The target is mitochondrial glutaredoxin-2 from Biomphalaria, or possibly one domain of it. Glutaredoxins are small enzymes that carry out thiol-disulfide exchange.

Target sequence: MDNCIDIFPDELRAMGDYDKEASAPPVSKEHEFVDNLVKNNRVVVFSKSQCPHCDDSKTLLSNMGVNYKAVELDQLQEGSQVQNFLGQITNARTVPRIFIDGQCVGGNSDLKTLNSTGVLKELLKDMN

The binder is a nanobody, and both chains are numbered sequentially, without an antibody numbering scheme.

Starting binder sequence: EVQLVESGGGLVQAGGSLRLSCVASGIILSRLITAWYRQPPGNERDWVATIFGSRPYYADSVKGRFTVSRDNAKNTLYLQMNSLEPEDTATYYCWDFKYNIWGQGTLVTVSS

In silico complex, binder last:
Amino acid sequence: MDNCIDIFPDELRAMGDYDKEASAPPVSKEHEFVDNLVKNNRVVVFSKSQCPHCDDSKTLLSNMGVNYKAVELDQLQEGSQVQNFLGQITNARTVPRIFIDGQCVGGNSDLKTLNSTGVLKELLKDMN
Amino acid sequence: EVQLVESGGGLVQAGGSLRLSCVASGIILSRLITAWYRQPPGNERDWVATIFGSRPYYADSVKGRFTVSRDNAKNTLYLQMNSLEPEDTATYYCWDFKYNIWGQGTLVTVSS
């Protein structure tokens, strides 16, 4: 099962952090890009345009009426760098990489597990 | 050995209280998603409560009566059940998302 490791703000600080006062090394553009997406969208799907598992995840979310943000890595100029960064913070480079409320929940199989147990519906029922 | 072990079930009269514990061994309970489910006799397993990150969520049938919590230092998920009703009679299961594993369950019987 391709589960994400629990990632907390302190763990992100170990990879570069947002504390301007700490004189930390600058975060990469990829780090800033991913962080802004997951902070500003309840559900983010990092995806590629020709990916059956990505399509399955998107269909599942659409059937639930969930407003998700899809990011097509194969259509981004910096897509491979973003994918490498996702691999570093989630321990998987595969797509889809799915975030709910800023937390990586994994890939398509993980989303299906959350759905089949009923948890996904309950986490997202406040989205309308 | 990786396992979740529930305890604290038993026979209680309606209006009573019980506190269930789910202790994880061989793993650290997910800080992202852990949950309680219950299976009433002769019925399907139903969702009861979830902790997602630091936020608890509850089935409508238990809101205001049940409280889910997690003690990371003890690697334990709790379910405080107050104002119990006969309809709460079920085997209660703990579930951990990270490893997708279930406990063996603890029986709660609420008599009228």

The site on the target combines strand residues (Ile100, Gln103, Cys104, Val105), a helical surface (Asp110, Thr113, Leu114, Thr117, Val119, Glu122, Leu123) and loop residues (Arg42, Asp101, Gly118, Lys125). It thus offers nonpolar side chains interspersed with polar and charged ones. All structures and changes in binding described here come from computation, not measurement. Each variant is compared with the parent sequence, meaning the best design up to that point.

We begin in the binder's CDR2, where our model estimates that alanine in place of Gly53 boosts binding. The glycine has no lasting contact with the target, whereas the alanine rests against the target's Gln103. A methyl group probably fills a small gap here, and it may also make the loop less flexible. Ala53 becomes part of the parent sequence.

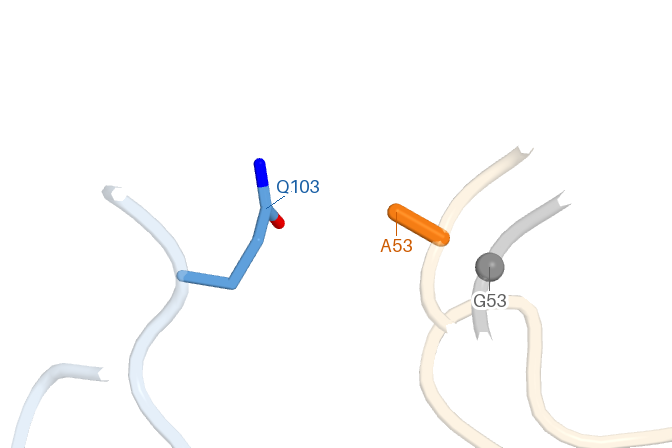
Alanine in place of Gly53 beside the target's Gln103, with the old side chain in gray, the new one in orange and target residues in blue. The close-ups each come from a single predicted structure, whose polar contacts are dashed; the discussion ignores those that don't recur across predictions.

The variant containing aspartate in place of Ser30 and tyrosine in place of Arg31, both in CDR1, is predicted to bind more loosely. Ser30 only grazes the target's Asp6, and the aspartate finds no stable partner. Arg31 hydrogen-bonds to Asp6 through its backbone, while the tyrosine just brushes that residue. Together the replacements make the loop more negative beside an acidic stretch of the target, a plausible cost. Neither is kept.

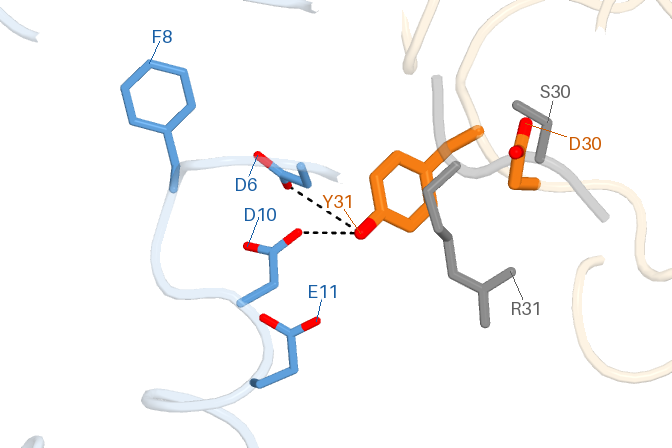
Aspartate in place of Ser30 and tyrosine in place of Arg31, with the target's Asp6, Phe8, Asp10 and Glu11.

Taken alone, tyrosine in place of Arg31 likely makes a looser binder than the parent sequence. The ring lies against the target's Phe8, but the backbone hydrogen bond to Asp6 is again missing. The aromatic contact seems not to repay the loss of that bond and of a positive charge near acidic residues. Arg31 stays.

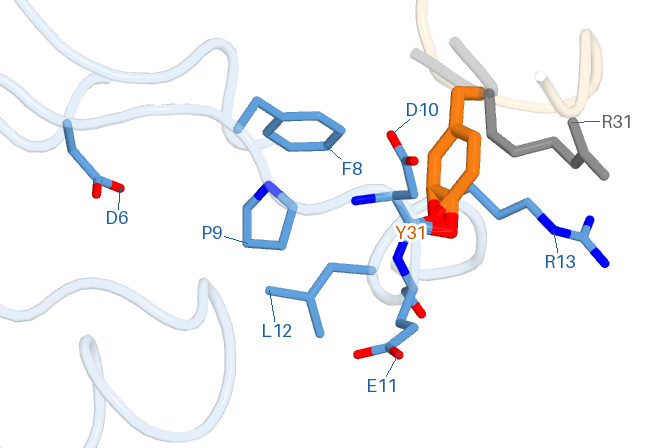
Tyrosine in place of Arg31, with target residues including Asp6, Phe8, Asp10 and Glu11.

One position further along CDR1, we estimate that glutamate in place of Leu32 greatly diminishes binding. The leucine covers the target's Gln103 and Val105; the glutamate hardly reaches Gln103. The nanobody shifts, its Ile33 leaves the target's Leu114, and its Ala53 trades packing against Gln103 for a backbone hydrogen bond. A carboxylate is costly to strip of water and presumably suits the surface of a valine poorly. Leu32 is retained.

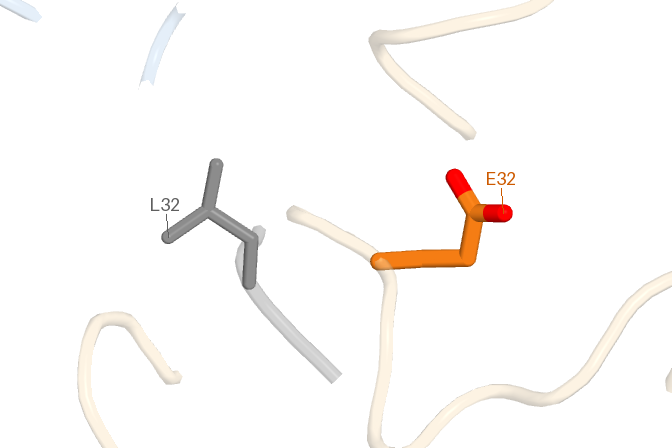
Glutamate in place of Leu32, with the old binder laid onto the new pose and no target residue close enough to be drawn.

The sequence containing leucine in place of Ile28 and serine in place of Ala53 is expected to bind about as tightly as before. Position 28, in CDR1, has no steady contact with either side chain. The serine lightly touches the target's Phe8 and Gln103, where alanine sits more firmly on Gln103. Position 53 may accept either small residue, although the paired change leaves this uncertain. The parent sequence is unchanged.

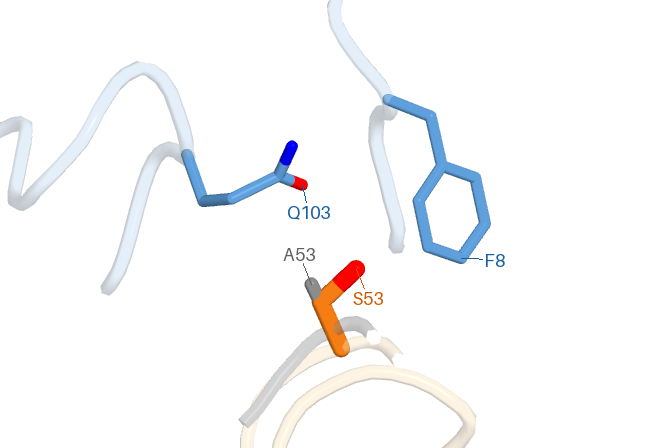
Serine in place of Ala53, with the target's Phe8 and Gln103.

In CDR3, isoleucine in place of Phe97 likely makes a much looser binder. The phenylalanine spans the target's Val105, Asp110, Thr113 and Leu114, and isoleucine keeps the helical contacts but misses Val105. The binder moves and gains contacts elsewhere, including a hydrogen bond from its Tyr57 to the target's Asp101, while its Leu32 comes off the strand. A branched side chain apparently cannot stand in for the broad, flat ring, so Phe97 remains.

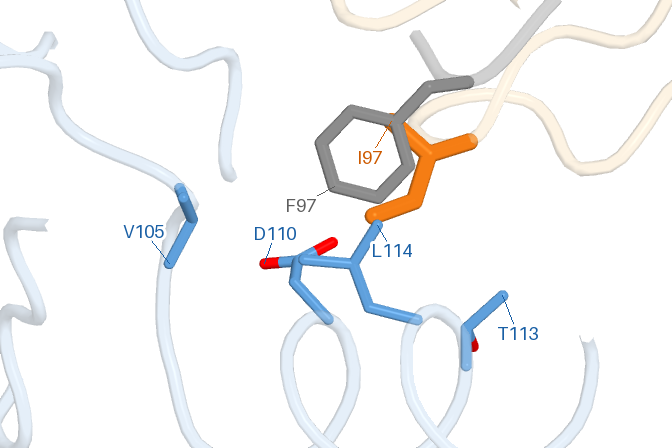
Isoleucine in place of Phe97, with the target's Val105, Asp110, Thr113 and Leu114.

Our model estimates that valine in place of Ile33, together with histidine in place of Phe97, sharply reduces binding. The valine, in CDR1, meets the target's Leu114 as isoleucine does. The histidine keeps the helical contacts and swaps packing on Val105 for a hydrogen bond to its backbone. This variant alone cannot tell us which replacement is responsible, and both are dropped.

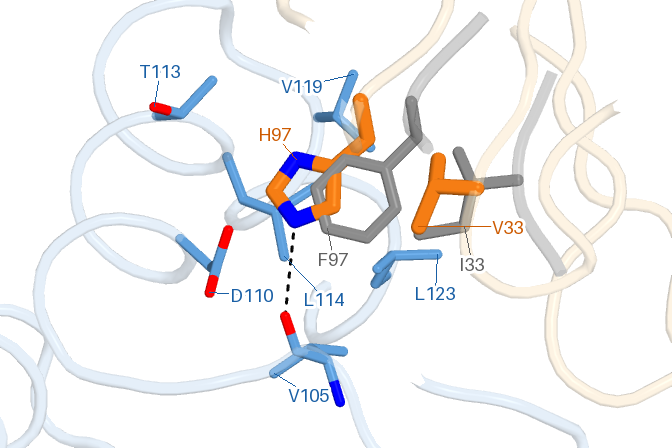
Valine in place of Ile33 and histidine in place of Phe97, with target residues including Val105, Asp110, Thr113 and Leu114.

The variant containing only histidine in place of Phe97 is predicted to bind far more loosely, so this replacement suffices for a large loss. The hydrogen bond to the backbone of the target's Val105 reappears, but the pose changes and the binder's Leu32 loses Gln103 and Val105. A new hydrogen bond need not be a net gain: burying a smaller, polar ring probably costs more than the bond returns. Phe97 is kept.

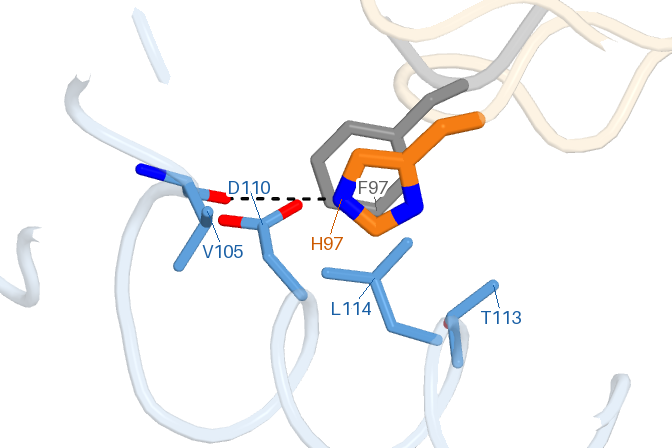
Histidine in place of Phe97, with the old binder laid onto the new pose, beside the target's Val105, Asp110, Thr113 and Leu114.

Asparagine in place of Thr34, combined with leucine in place of Phe52, likely makes a tighter binder. Position 34, in CDR1, holds no steady contact before or after. In CDR2, Phe52 touches the target's Ile100, Asp101, Gln103 and Leu123, while leucine retains only Ile100 and Gln103. The nanobody resettles: its Thr50 reaches Leu123, its Tyr37 moves its packing from Thr117 to Val119, and its Phe97 leaves Val105. Its Arg55 also approaches the target's like-charged Arg42. The smaller leucine may allow a better overall fit, but the two replacements cannot be credited separately. Both enter the parent sequence.

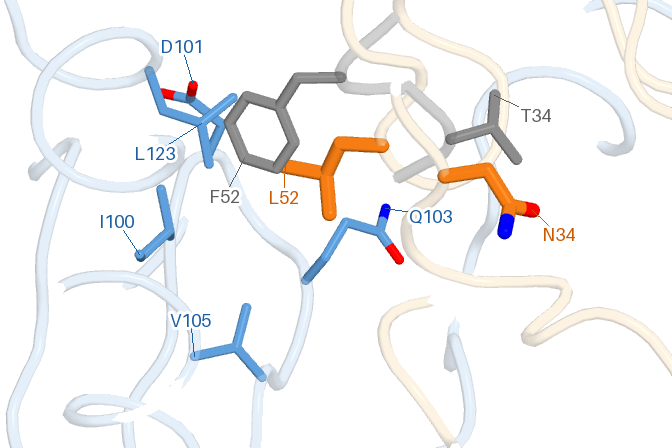
Asparagine in place of Thr34 and leucine in place of Phe52, with the target's Ile100, Asp101, Gln103, Val105 and Leu123.

Staying in CDR2, we estimate that asparagine in place of Tyr57 and alanine in place of Tyr58 severely diminish binding. Tyr57 hydrogen-bonds to the target's Asp101 and leans on Leu123, while Tyr58 only skims Lys125. The variant has no reliably predicted binding position, so its contacts cannot be read. Tyr57 is the likelier loss given its larger role, but this is not tested separately. Both tyrosines stay.

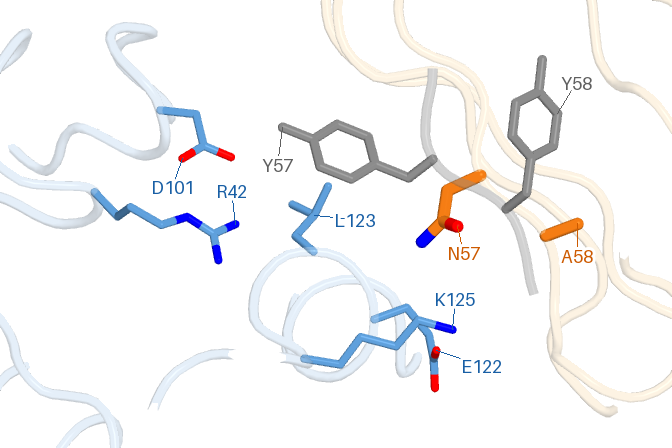
Asparagine in place of Tyr57 and alanine in place of Tyr58, with target residues including Asp101, Leu123 and Lys125.

The sequence containing isoleucine in place of Leu32 and tyrosine in place of Phe97 is expected to bind much more loosely. The isoleucine keeps the target's Gln103 but exchanges Val105 for Cys4. The tyrosine hydrogen-bonds to the backbone of Val105 and loses Thr113. Either the altered branching or the added hydroxyl could disturb the fit, and neither is carried forward.

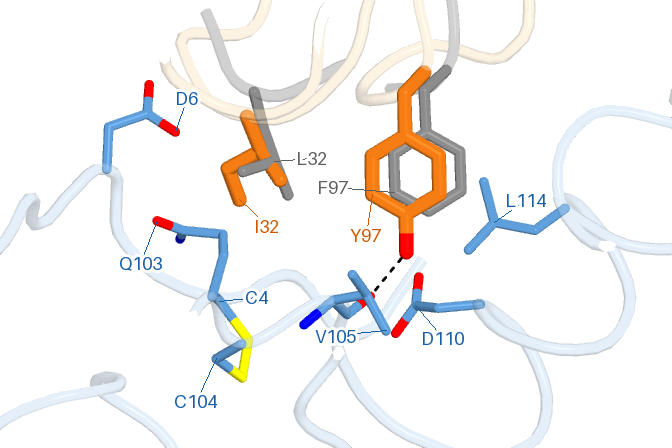
Isoleucine in place of Leu32 and tyrosine in place of Phe97, with target residues including Cys4, Gln103, Val105, Asp110 and Leu114.

Isoleucine in place of Leu52, with leucine in place of Phe97, likely makes a far looser binder. Position 52 gives up the target's Ile100 for Leu123. Leu97 touches the same helical residues as the ring, so its own contacts do not explain the drop, although the binder's Ile33 slides from the target's Leu114 to Val105. The parent sequence stands.

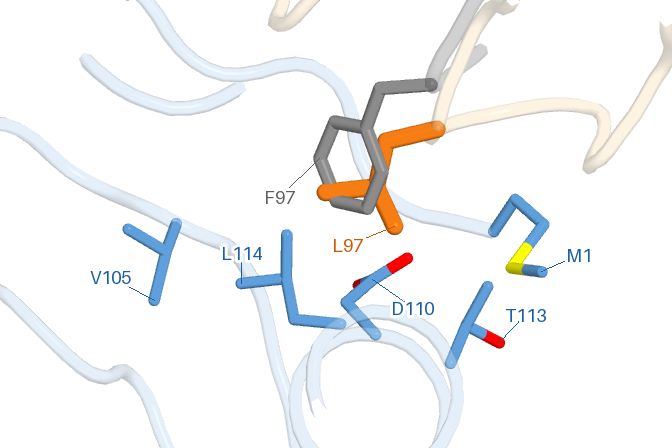
Leucine in place of Phe97, with the target's Met1, Val105, Asp110, Thr113 and Leu114.

Our model estimates that leucine in place of Phe97, by itself, strongly diminishes binding. Here the leucine holds the target's Thr113 and Leu114 but not Asp110, and the binder's Ile33 again moves from Leu114 to Val105. Together with the isoleucine result, this suggests that being nonpolar is not enough and that the ring's size and shape matter. Phe97 is retained.

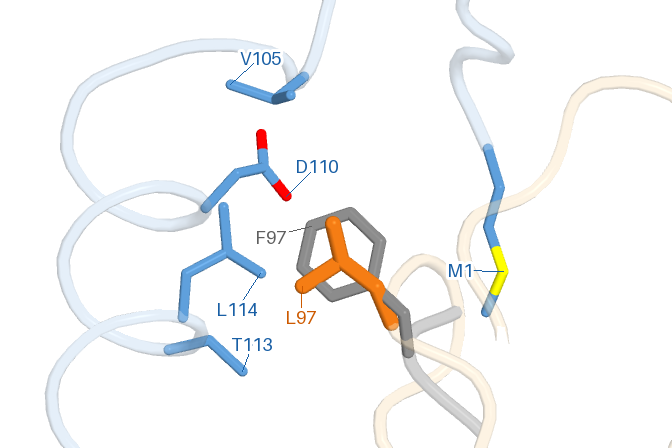
Leucine as the sole replacement, in place of Phe97, with the target's Met1, Val105, Asp110, Thr113 and Leu114.

The variant containing valine in place of Ala35 and phenylalanine in place of Ser54 is predicted to bind more loosely. The valine, in CDR1, turns a glancing contact with the target's Val119 into real packing, but the binder's Tyr37 loses Val119 and its Asn100 loses Thr113. Position 54, in CDR2, has no stable partner either way. The valine may simply displace a neighbor, while the ring adds nonpolar surface to no benefit. Neither is adopted.

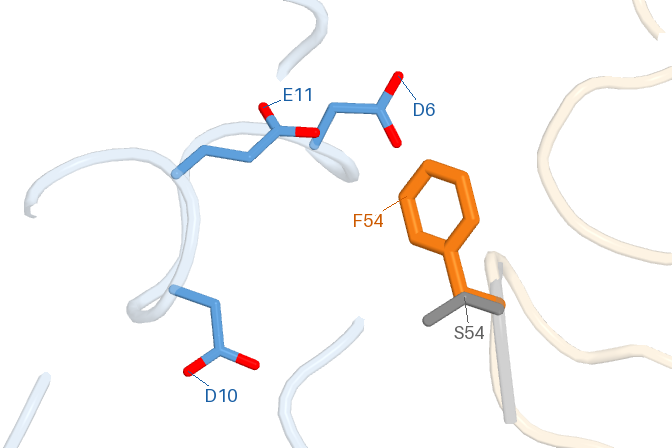
Phenylalanine in place of Ser54, with the target's Asp6, Asp10 and Glu11.

Valine in place of Leu52, alongside glutamate in place of Ser54, likely loosens binding a great deal. Like isoleucine, valine keeps the target's Gln103 and exchanges Ile100 for Leu123. The glutamate makes no lasting contact but brings negative charge toward the target's Asp10 and Glu11. Lost packing and repulsion are both possible causes, and the variant is set aside.

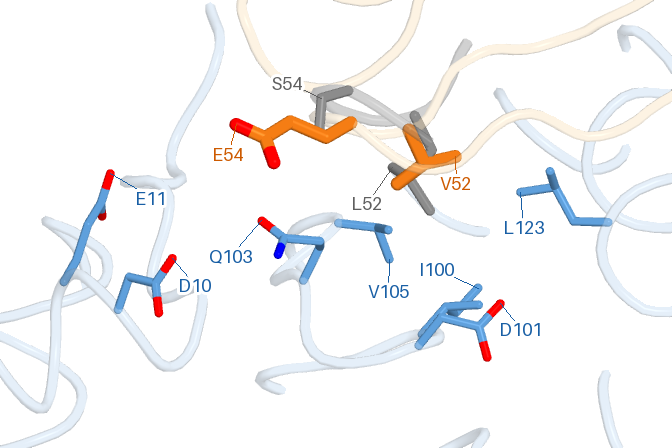
Valine in place of Leu52 and glutamate in place of Ser54, with target residues including Asp10, Glu11, Ile100, Gln103 and Leu123.

Back in CDR1, we estimate that serine in place of Leu32 reduces binding. Serine leaves the target's Gln103 and Val105 and only brushes Ile5. As the binder shifts, its Tyr37 loses both Val119 and a hydrogen bond to the backbone of Thr117, and its Thr50 loses Leu123. As with glutamate, the effects spread, suggesting that Leu32 helps seat the whole nanobody. It stays.

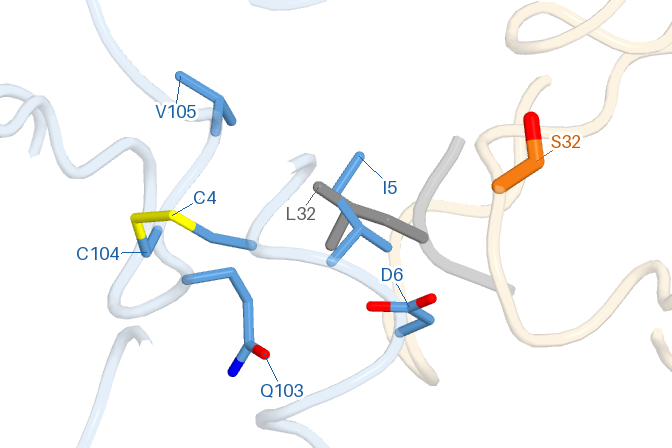
Serine in place of Leu32, with target residues including Ile5, Gln103 and Val105.

The sequence containing lysine in place of Arg55, in CDR2, is expected to bind with essentially unchanged tightness. Both side chains form a salt bridge with the target's Asp101. Lysine gives up arginine's packing against Asp101 but also avoids the target's positive Arg42, and these effects may cancel. The parent sequence keeps Arg55.

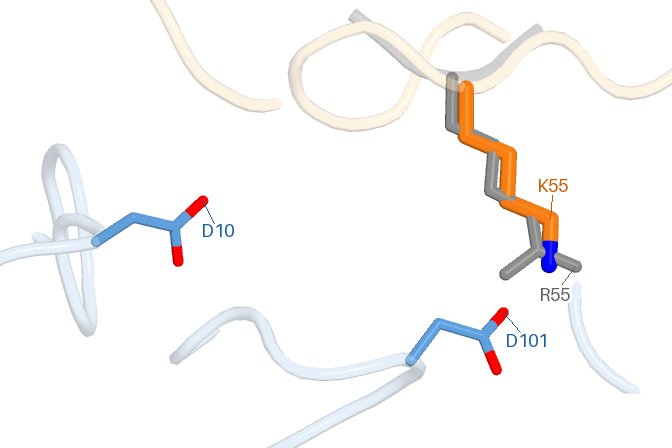
Lysine in place of Arg55, with the target's Asp10 and Asp101.

Tyrosine in place of Leu52 likely makes a much looser binder. It replaces packing on the target's Ile100 with a hydrogen bond to that residue's backbone, keeps Gln103 and reaches Leu123. The binder's Phe97 regains Val105, but its Tyr37, Thr50 and Ala53 lose Val119, Leu123 and Gln103, respectively. The bulky, polar-tipped ring appears to crowd out neighboring contacts, and Leu52 is kept.

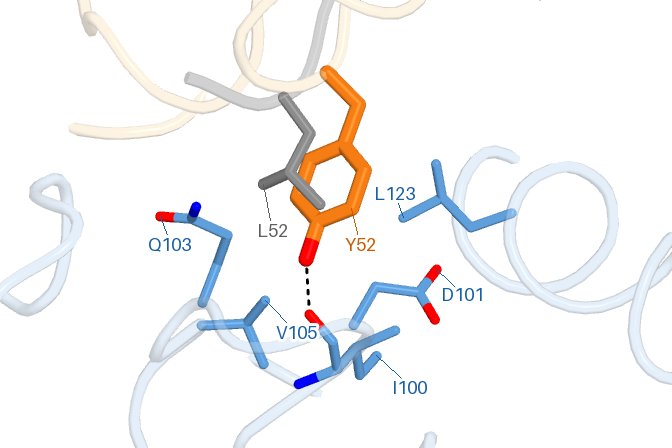
Tyrosine in place of Leu52, with the target's Ile100, Asp101, Gln103, Val105 and Leu123.

The best design overall carries asparagine in place of Thr34, leucine in place of Phe52 and alanine in place of Gly53. It is predicted to bind far better than the starting sequence, with a confidently modelled interface.

Final binder sequence: EVQLVESGGGLVQAGGSLRLSCVASGIILSRLINAWYRQPPGNERDWVATILASRPYYADSVKGRFTVSRDNAKNTLYLQMNSLEPEDTATYYCWDFKYNIWGQGTLVTVSS

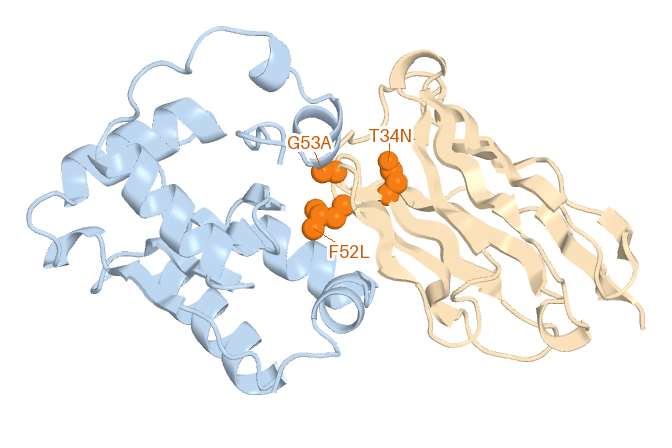
The final complex, with the target in pale blue, the binder in pale orange and the side chains that differ from the start as orange spheres.

For this target, the predictions favor well-fitted nonpolar packing with polar contacts alongside it. The binder needs phenylalanine at position 97, against the target's Asp110, Thr113 and Leu114, and leucine at 32, over Gln103 and Val105. Leucine at 52, on Ile100 and Gln103, belongs to the best combination, next to a small residue at 53. The binder's Ile33, Tyr37, Thr50 and Trp95 complete the helical contact, though none is tested alone.

Among polar partners, the predictions favor keeping the binder's Arg31 near the target's acidic N-terminal segment, and its Tyr57 together with arginine or lysine at 55 facing Asp101. They disfavor polar side chains at 32 and aliphatic ones at 97. Variants that add negative charge or an unpartnered ring near the acidic segment also fare worse, though always with a second replacement. Above all, they warn against trading packing for a hydrogen bond to the target's backbone at Val105 or Ile100, since every such variant has much weaker predicted binding.